# Tuning a nanobody against a DUF427 protein

The target is a DUF427 domain-containing protein from Sciscionella: MTIARLNGEVLAESSETLVLDGKHYFPRRSVRSGYFRPVRSDENGASHYAVTIDGNTTECAELYGKVPDPRLADHVLFSGPVEIED

The starting binder is a nanobody: QVKLQESGGGLVQPGGSLRLSCASSVPLLSLSDVGWYRQAPGKQRELVAGIDGLDETEYADSVKGRFTISRDDAKNTVFLQMNSLTTEDTAVYYCNAKLFRGSKDYDYWGQGTQVTVSS

Numbering runs sequentially along each chain, not by an antibody scheme. The nanobody's CDR1 loop meets target loop S33–Y35, CDR2 lies against target R28, F36, Y49 and L63, and CDR3 reaches target M1, E13, S15, R29 and R32.

All structures and effects here come from comparing computer predictions, not from measurement. Every substitution is in the binder, and each mutant is built from and judged against the incumbent, the best design so far.

## 1. L54Y

Problem: L54 in CDR2 packs against target R28, F36, Y49 and L63. What does tyrosine do here?

Solution: L54Y is predicted to diminish binding sharply, and no reliable pose emerges. The largely hydrophobic pocket may be too tight for a ring.

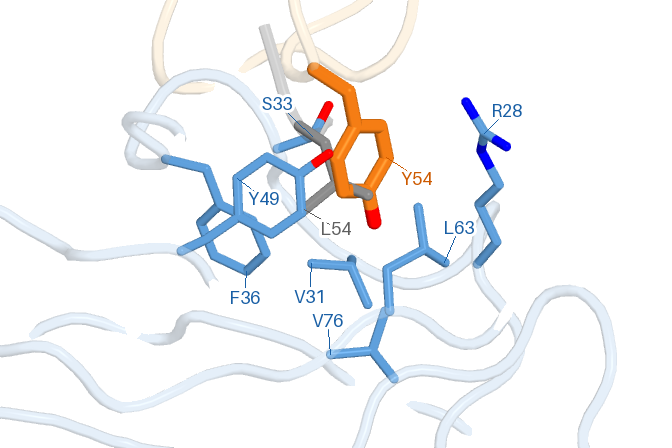
L54Y near target F36, Y49 and L63, with the old side chain gray, the new one orange and target residues blue. Each close-up shows one of several predicted models, with close polar atoms joined by dashes; the text follows the consensus of the predictions, so the two can differ.

## 2. L29K and F100Y

Problem: L29 in CDR1 rests on target G34 and Y35, and F100 in CDR3 on target R29. How do lysine and tyrosine fare?

Solution: The mutant comes out ahead in the prediction and becomes the incumbent. K29 keeps leucine's contacts, probably through its hydrocarbon stem. Y100 packs on target S14, R29 and S30, hydrogen-bonds to E16, and bonds through its backbone to R32. Neither substitution can be credited separately.

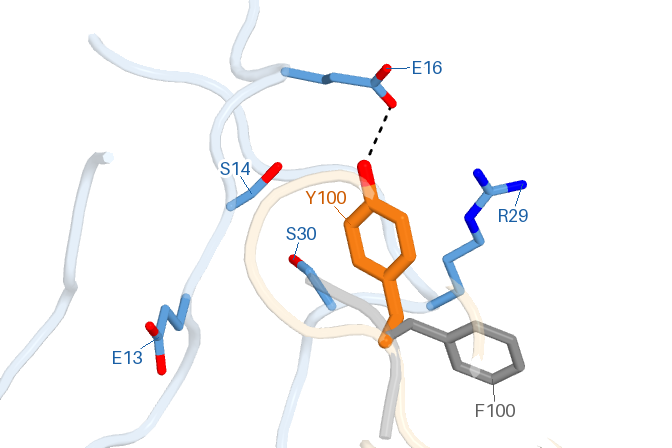
F100Y near target S14, E16, R29 and S30.

## 3. D52F

Problem: D52 in CDR2 forms a salt bridge with target R28. What if phenylalanine replaces it?

Solution: D52F is predicted to boost binding and is carried forward. F52 has no steady target contact, although binder L54 now reaches target V76. The salt bridge appears dispensable, and the gain may come indirectly from how the loop sits.

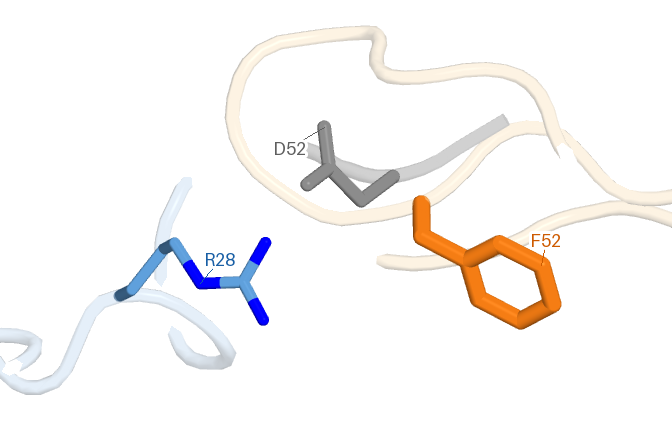
D52F beside target R28.

## 4. L54R

Problem: L54 now contacts target R28, V31, F36, Y49, L63 and V76. Does arginine suit this spot?

Solution: By the model, the mutant is far less likely to bind, and its placement is uncertain. Burying a positive charge among hydrophobic residues, near target R28, is probably costly.

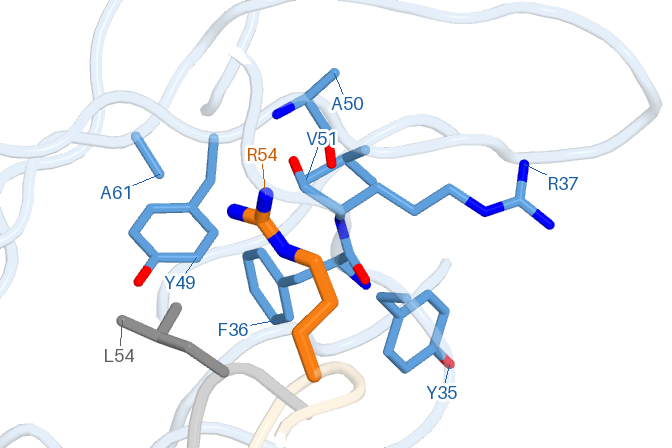
L54R laid onto the earlier pose, near target F36, Y49 and V51.

## 5. L31I

Problem: L31 in CDR1 hydrogen-bonds to target S33 through its backbone. What does its isomer isoleucine do?

Solution: L31I is predicted to be strongly deleterious. I31 keeps one bond to target S33 but loses the backbone-to-backbone one. Despite new backbone bonds elsewhere, binder L28 also loses S33, and L99 leaves target R32. Branching close to the backbone may distort CDR1.

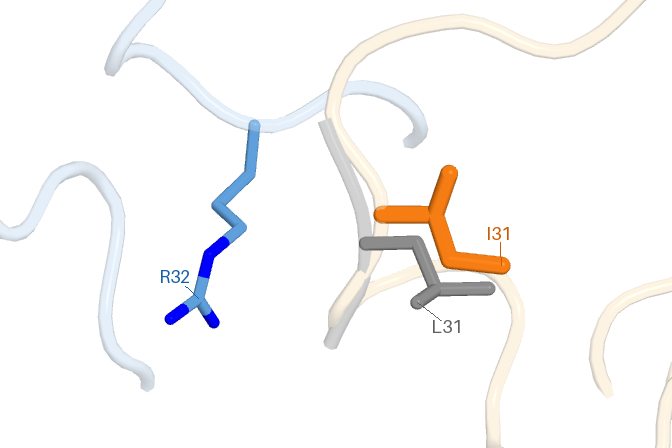
L31I beside target R32.

## 6. Y100T

Problem: In the incumbent, Y100's steady contact is with target R29. How does the smaller threonine compare?

Solution: It comes out behind in the prediction. T100 hydrogen-bonds to target R29 and packs on R29 and S30, while binder R101 sits near the like-charged target R32. The new bonds seemingly cannot replace a ring lying against arginine.

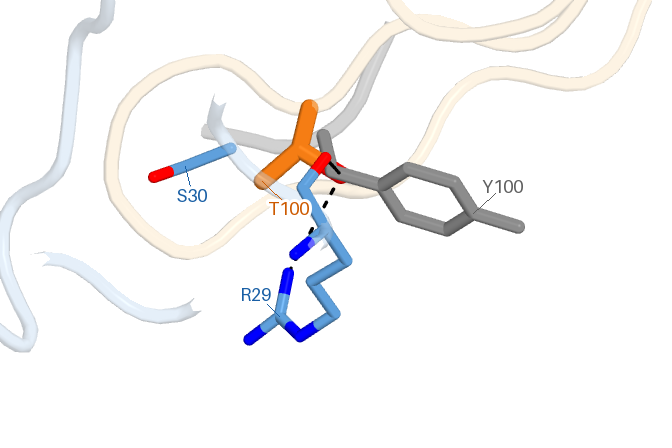
Y100T beside target R29 and S30.

## 7. K29T and G102Q

Problem: K29 lies on target G34 and Y35, while G102 in CDR3 grazes target S15 and E16. What happens with threonine and glutamine?

Solution: Predicted binding falls steeply, with no dependable pose. A shortened side chain at 29 or crowding at 102 could be responsible, but this pair cannot separate them.

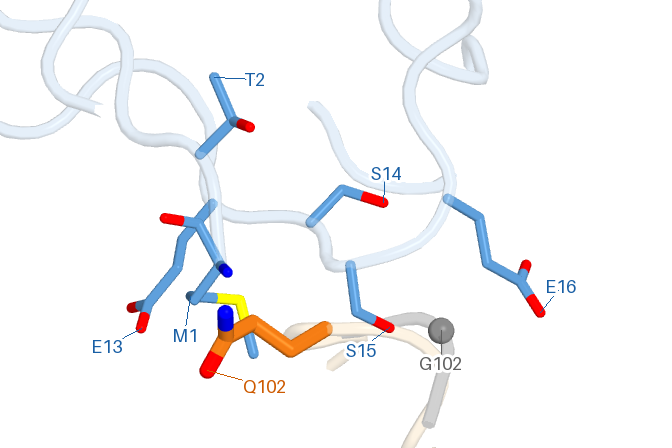
G102Q laid onto the earlier pose, near target S15 and E16.

## 8. Y100R

Problem: Y100 lies against target R29. What is the effect of arginine?

Solution: Y100R is predicted to diminish binding greatly. R100 still packs on target R29, but this brings two positive charges together, and they likely repel.

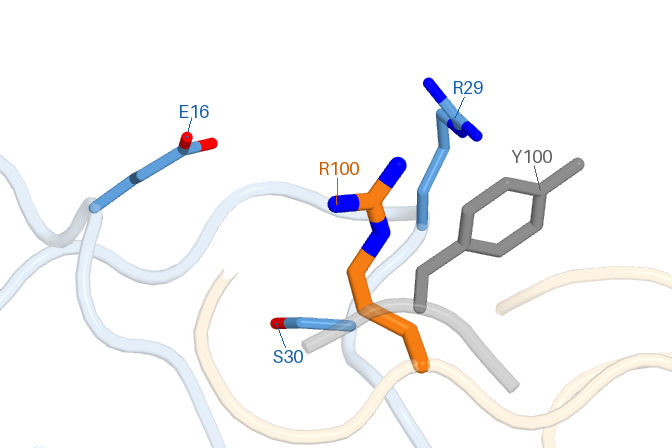
Y100R near target E16, R29 and S30.

## 9. G102E

Problem: G102 makes only glancing contact with target S15 and E16. How does glutamate fare?

Solution: The mutant falls far behind in the prediction. E102 merely brushes target M1. The loop may need glycine's small size or flexibility, and nearby target E13 and E16 could disfavor another acid.

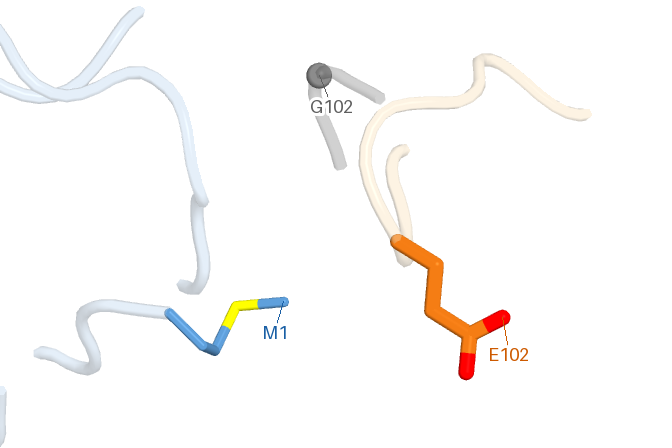
G102E near target M1, with the old binder laid onto the new pose.

## 10. L28I and L31D

Problem: Binder L28 and L31 both hold target S33 through backbone hydrogen bonds. What do isoleucine and aspartate do?

Solution: Together they are predicted to be severely deleterious, leaving no trustworthy pose. The leucines may support the loop shape behind those bonds, though neither substitution is isolated.

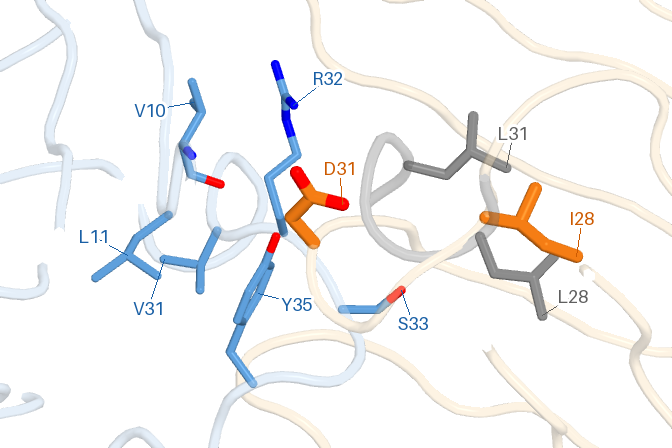
L28I and L31D laid onto the earlier pose, near target R32, S33 and Y35.

## 11. K29F

Problem: K29 packs against target G34 and Y35. Is phenylalanine a good match?

Solution: The model finds this mutant much less likely to bind and cannot place it confidently. Leucine and lysine both fit here, so a broad, rigid ring may be the wrong shape.

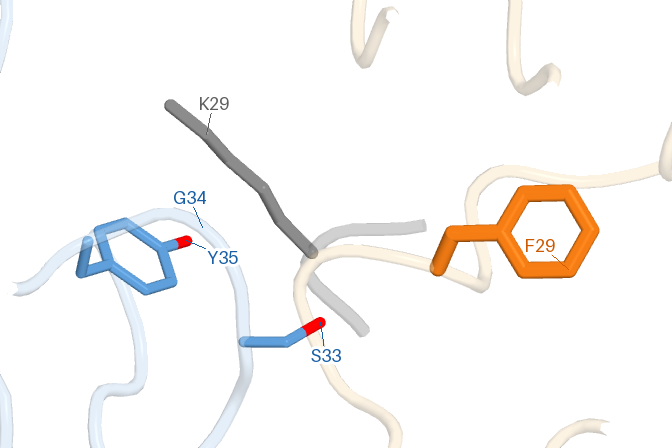
K29F laid onto the earlier pose, near target S33, G34 and Y35.

## 12. L31Q and S103T

Problem: The backbone of binder L31 bonds to target S33, and that of S103 in CDR3 to target S15. What follows from glutamine and threonine?

Solution: The pair comes out far behind in the prediction, without a credible pose. Losing L31 is a plausible cause, given L31I, but S103T may contribute.

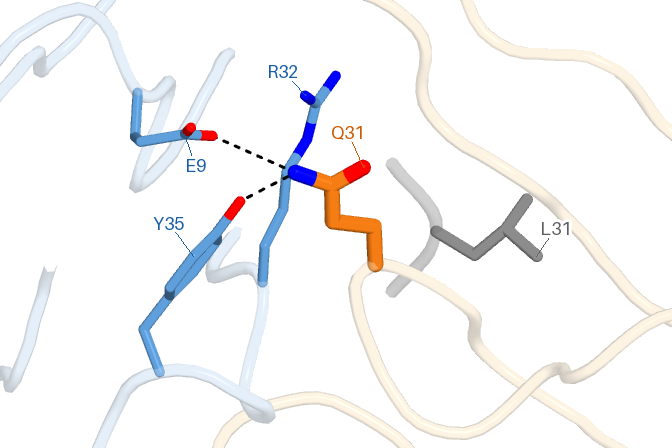
L31Q near target E9, R32 and Y35.

## 13. S30K

Problem: Binder S30 in CDR1 lightly touches target R32. What does lysine change?

Solution: S30K is predicted to weaken binding considerably. K30 still only skims target R32, while binder L99 loses its packing there. The added positive charge may push that arginine away.

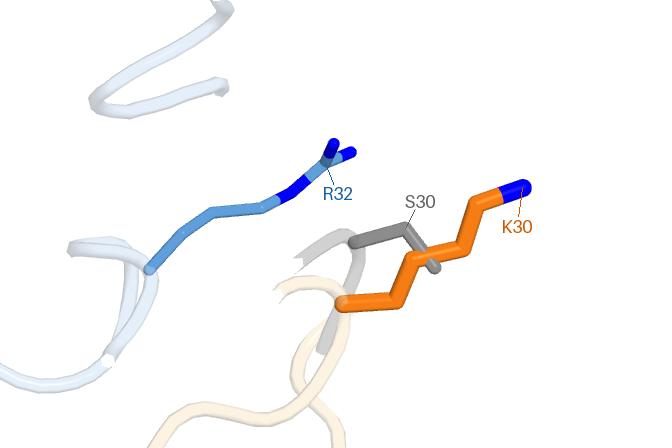
S30K beside target R32.

## 14. S103F

Problem: S103 contacts target S15 through a backbone hydrogen bond. How does phenylalanine compare?

Solution: S103F is predicted to be beneficial, making this mutant the incumbent. F103 keeps the bond and packs on target M1 and S15. The ring probably helps by covering methionine's nonpolar surface.

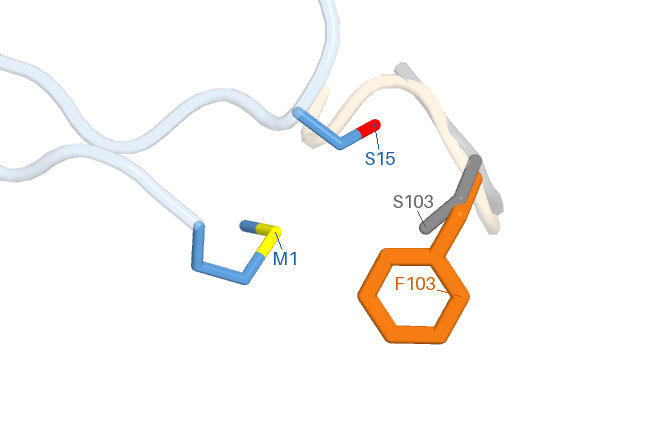
S103F beside target M1 and S15.

## 15. G102Q

Problem: G102, now next to F103, sits at the edge of target S15 and E16. What does glutamine do alone?

Solution: Predicted binding drops heavily, and no convincing pose remains. Since neutral glutamine fares poorly just as glutamate does, size or backbone freedom seems to matter more than charge.

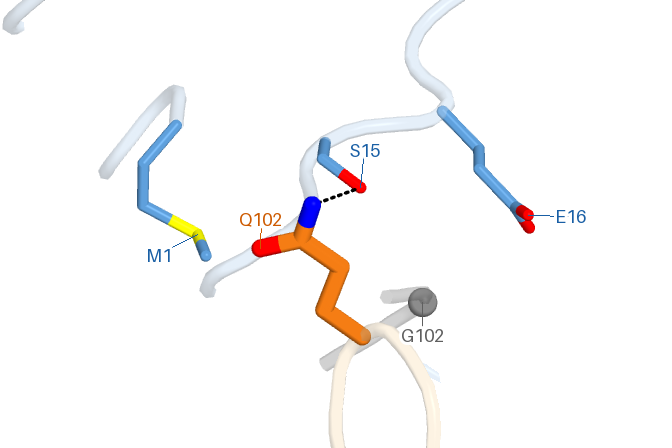
G102Q near target M1, S15 and E16.

## 16. K29S

Problem: K29 still rests on target G34 and Y35. How does serine perform?

Solution: By the model, the mutant is far less likely to bind, and its pose is unresolved. Serine is probably too short to supply the packing of leucine or lysine.

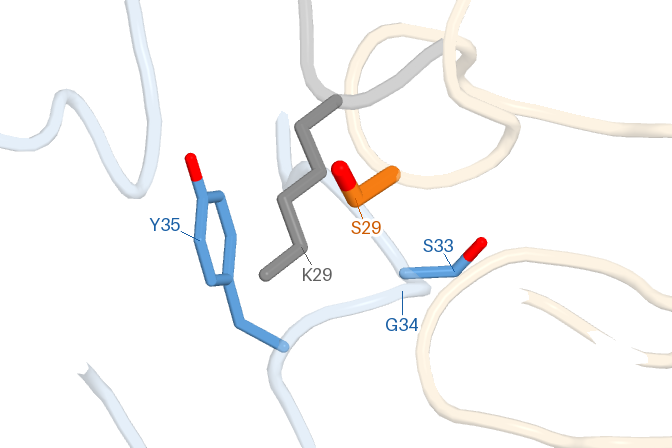
K29S laid onto the earlier pose, near target S33, G34 and Y35.

## What the predictions favor

The best design carries L29K, D52F, F100Y and S103F, and comes out far ahead of the start in the prediction, with a confidently modelled interface: QVKLQESGGGLVQPGGSLRLSCASSVPLKSLSDVGWYRQAPGKQRELVAGIFGLDETEYADSVKGRFTISRDDAKNTVFLQMNSLTTEDTAVYYCNAKLYRGFKDYDYWGQGTQVTVSS

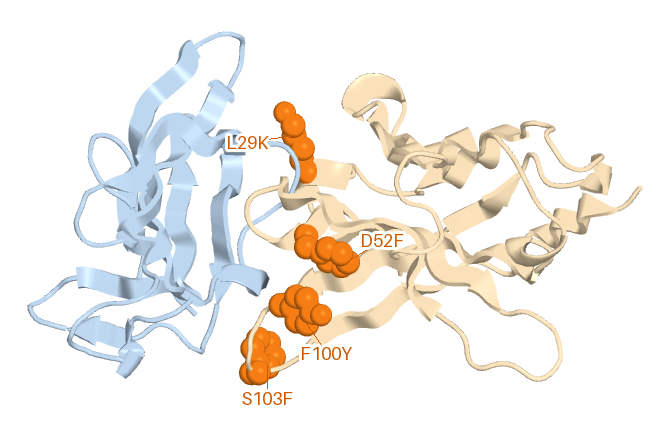
The final complex, with the target pale blue, the binder pale orange and the changed side chains as orange spheres.

The predictions favor leucine at binder position 54, in the pocket around target F36, Y49 and L63. Nearby, binder D55 bonds to the backbone of target G34–F36, and E56 pairs with target R28, while position 52 does better with phenylalanine than aspartate.

In CDR1, they favor keeping L28 and L31, whose backbones join framework R71 in holding target S33. Position 29 suits lysine or leucine against target G34 and Y35.

In CDR3, they favor L99 on target R32, an aromatic ring at 100 on target R29, R101 paired with target E13, glycine at 102, and phenylalanine at 103 on target M1.

They disfavor tyrosine or arginine at 54, phenylalanine or serine at 29, isoleucine at 31, threonine at 100, glutamate or glutamine at 102, and positive charge at 30 or 100, where the target presents its own arginines.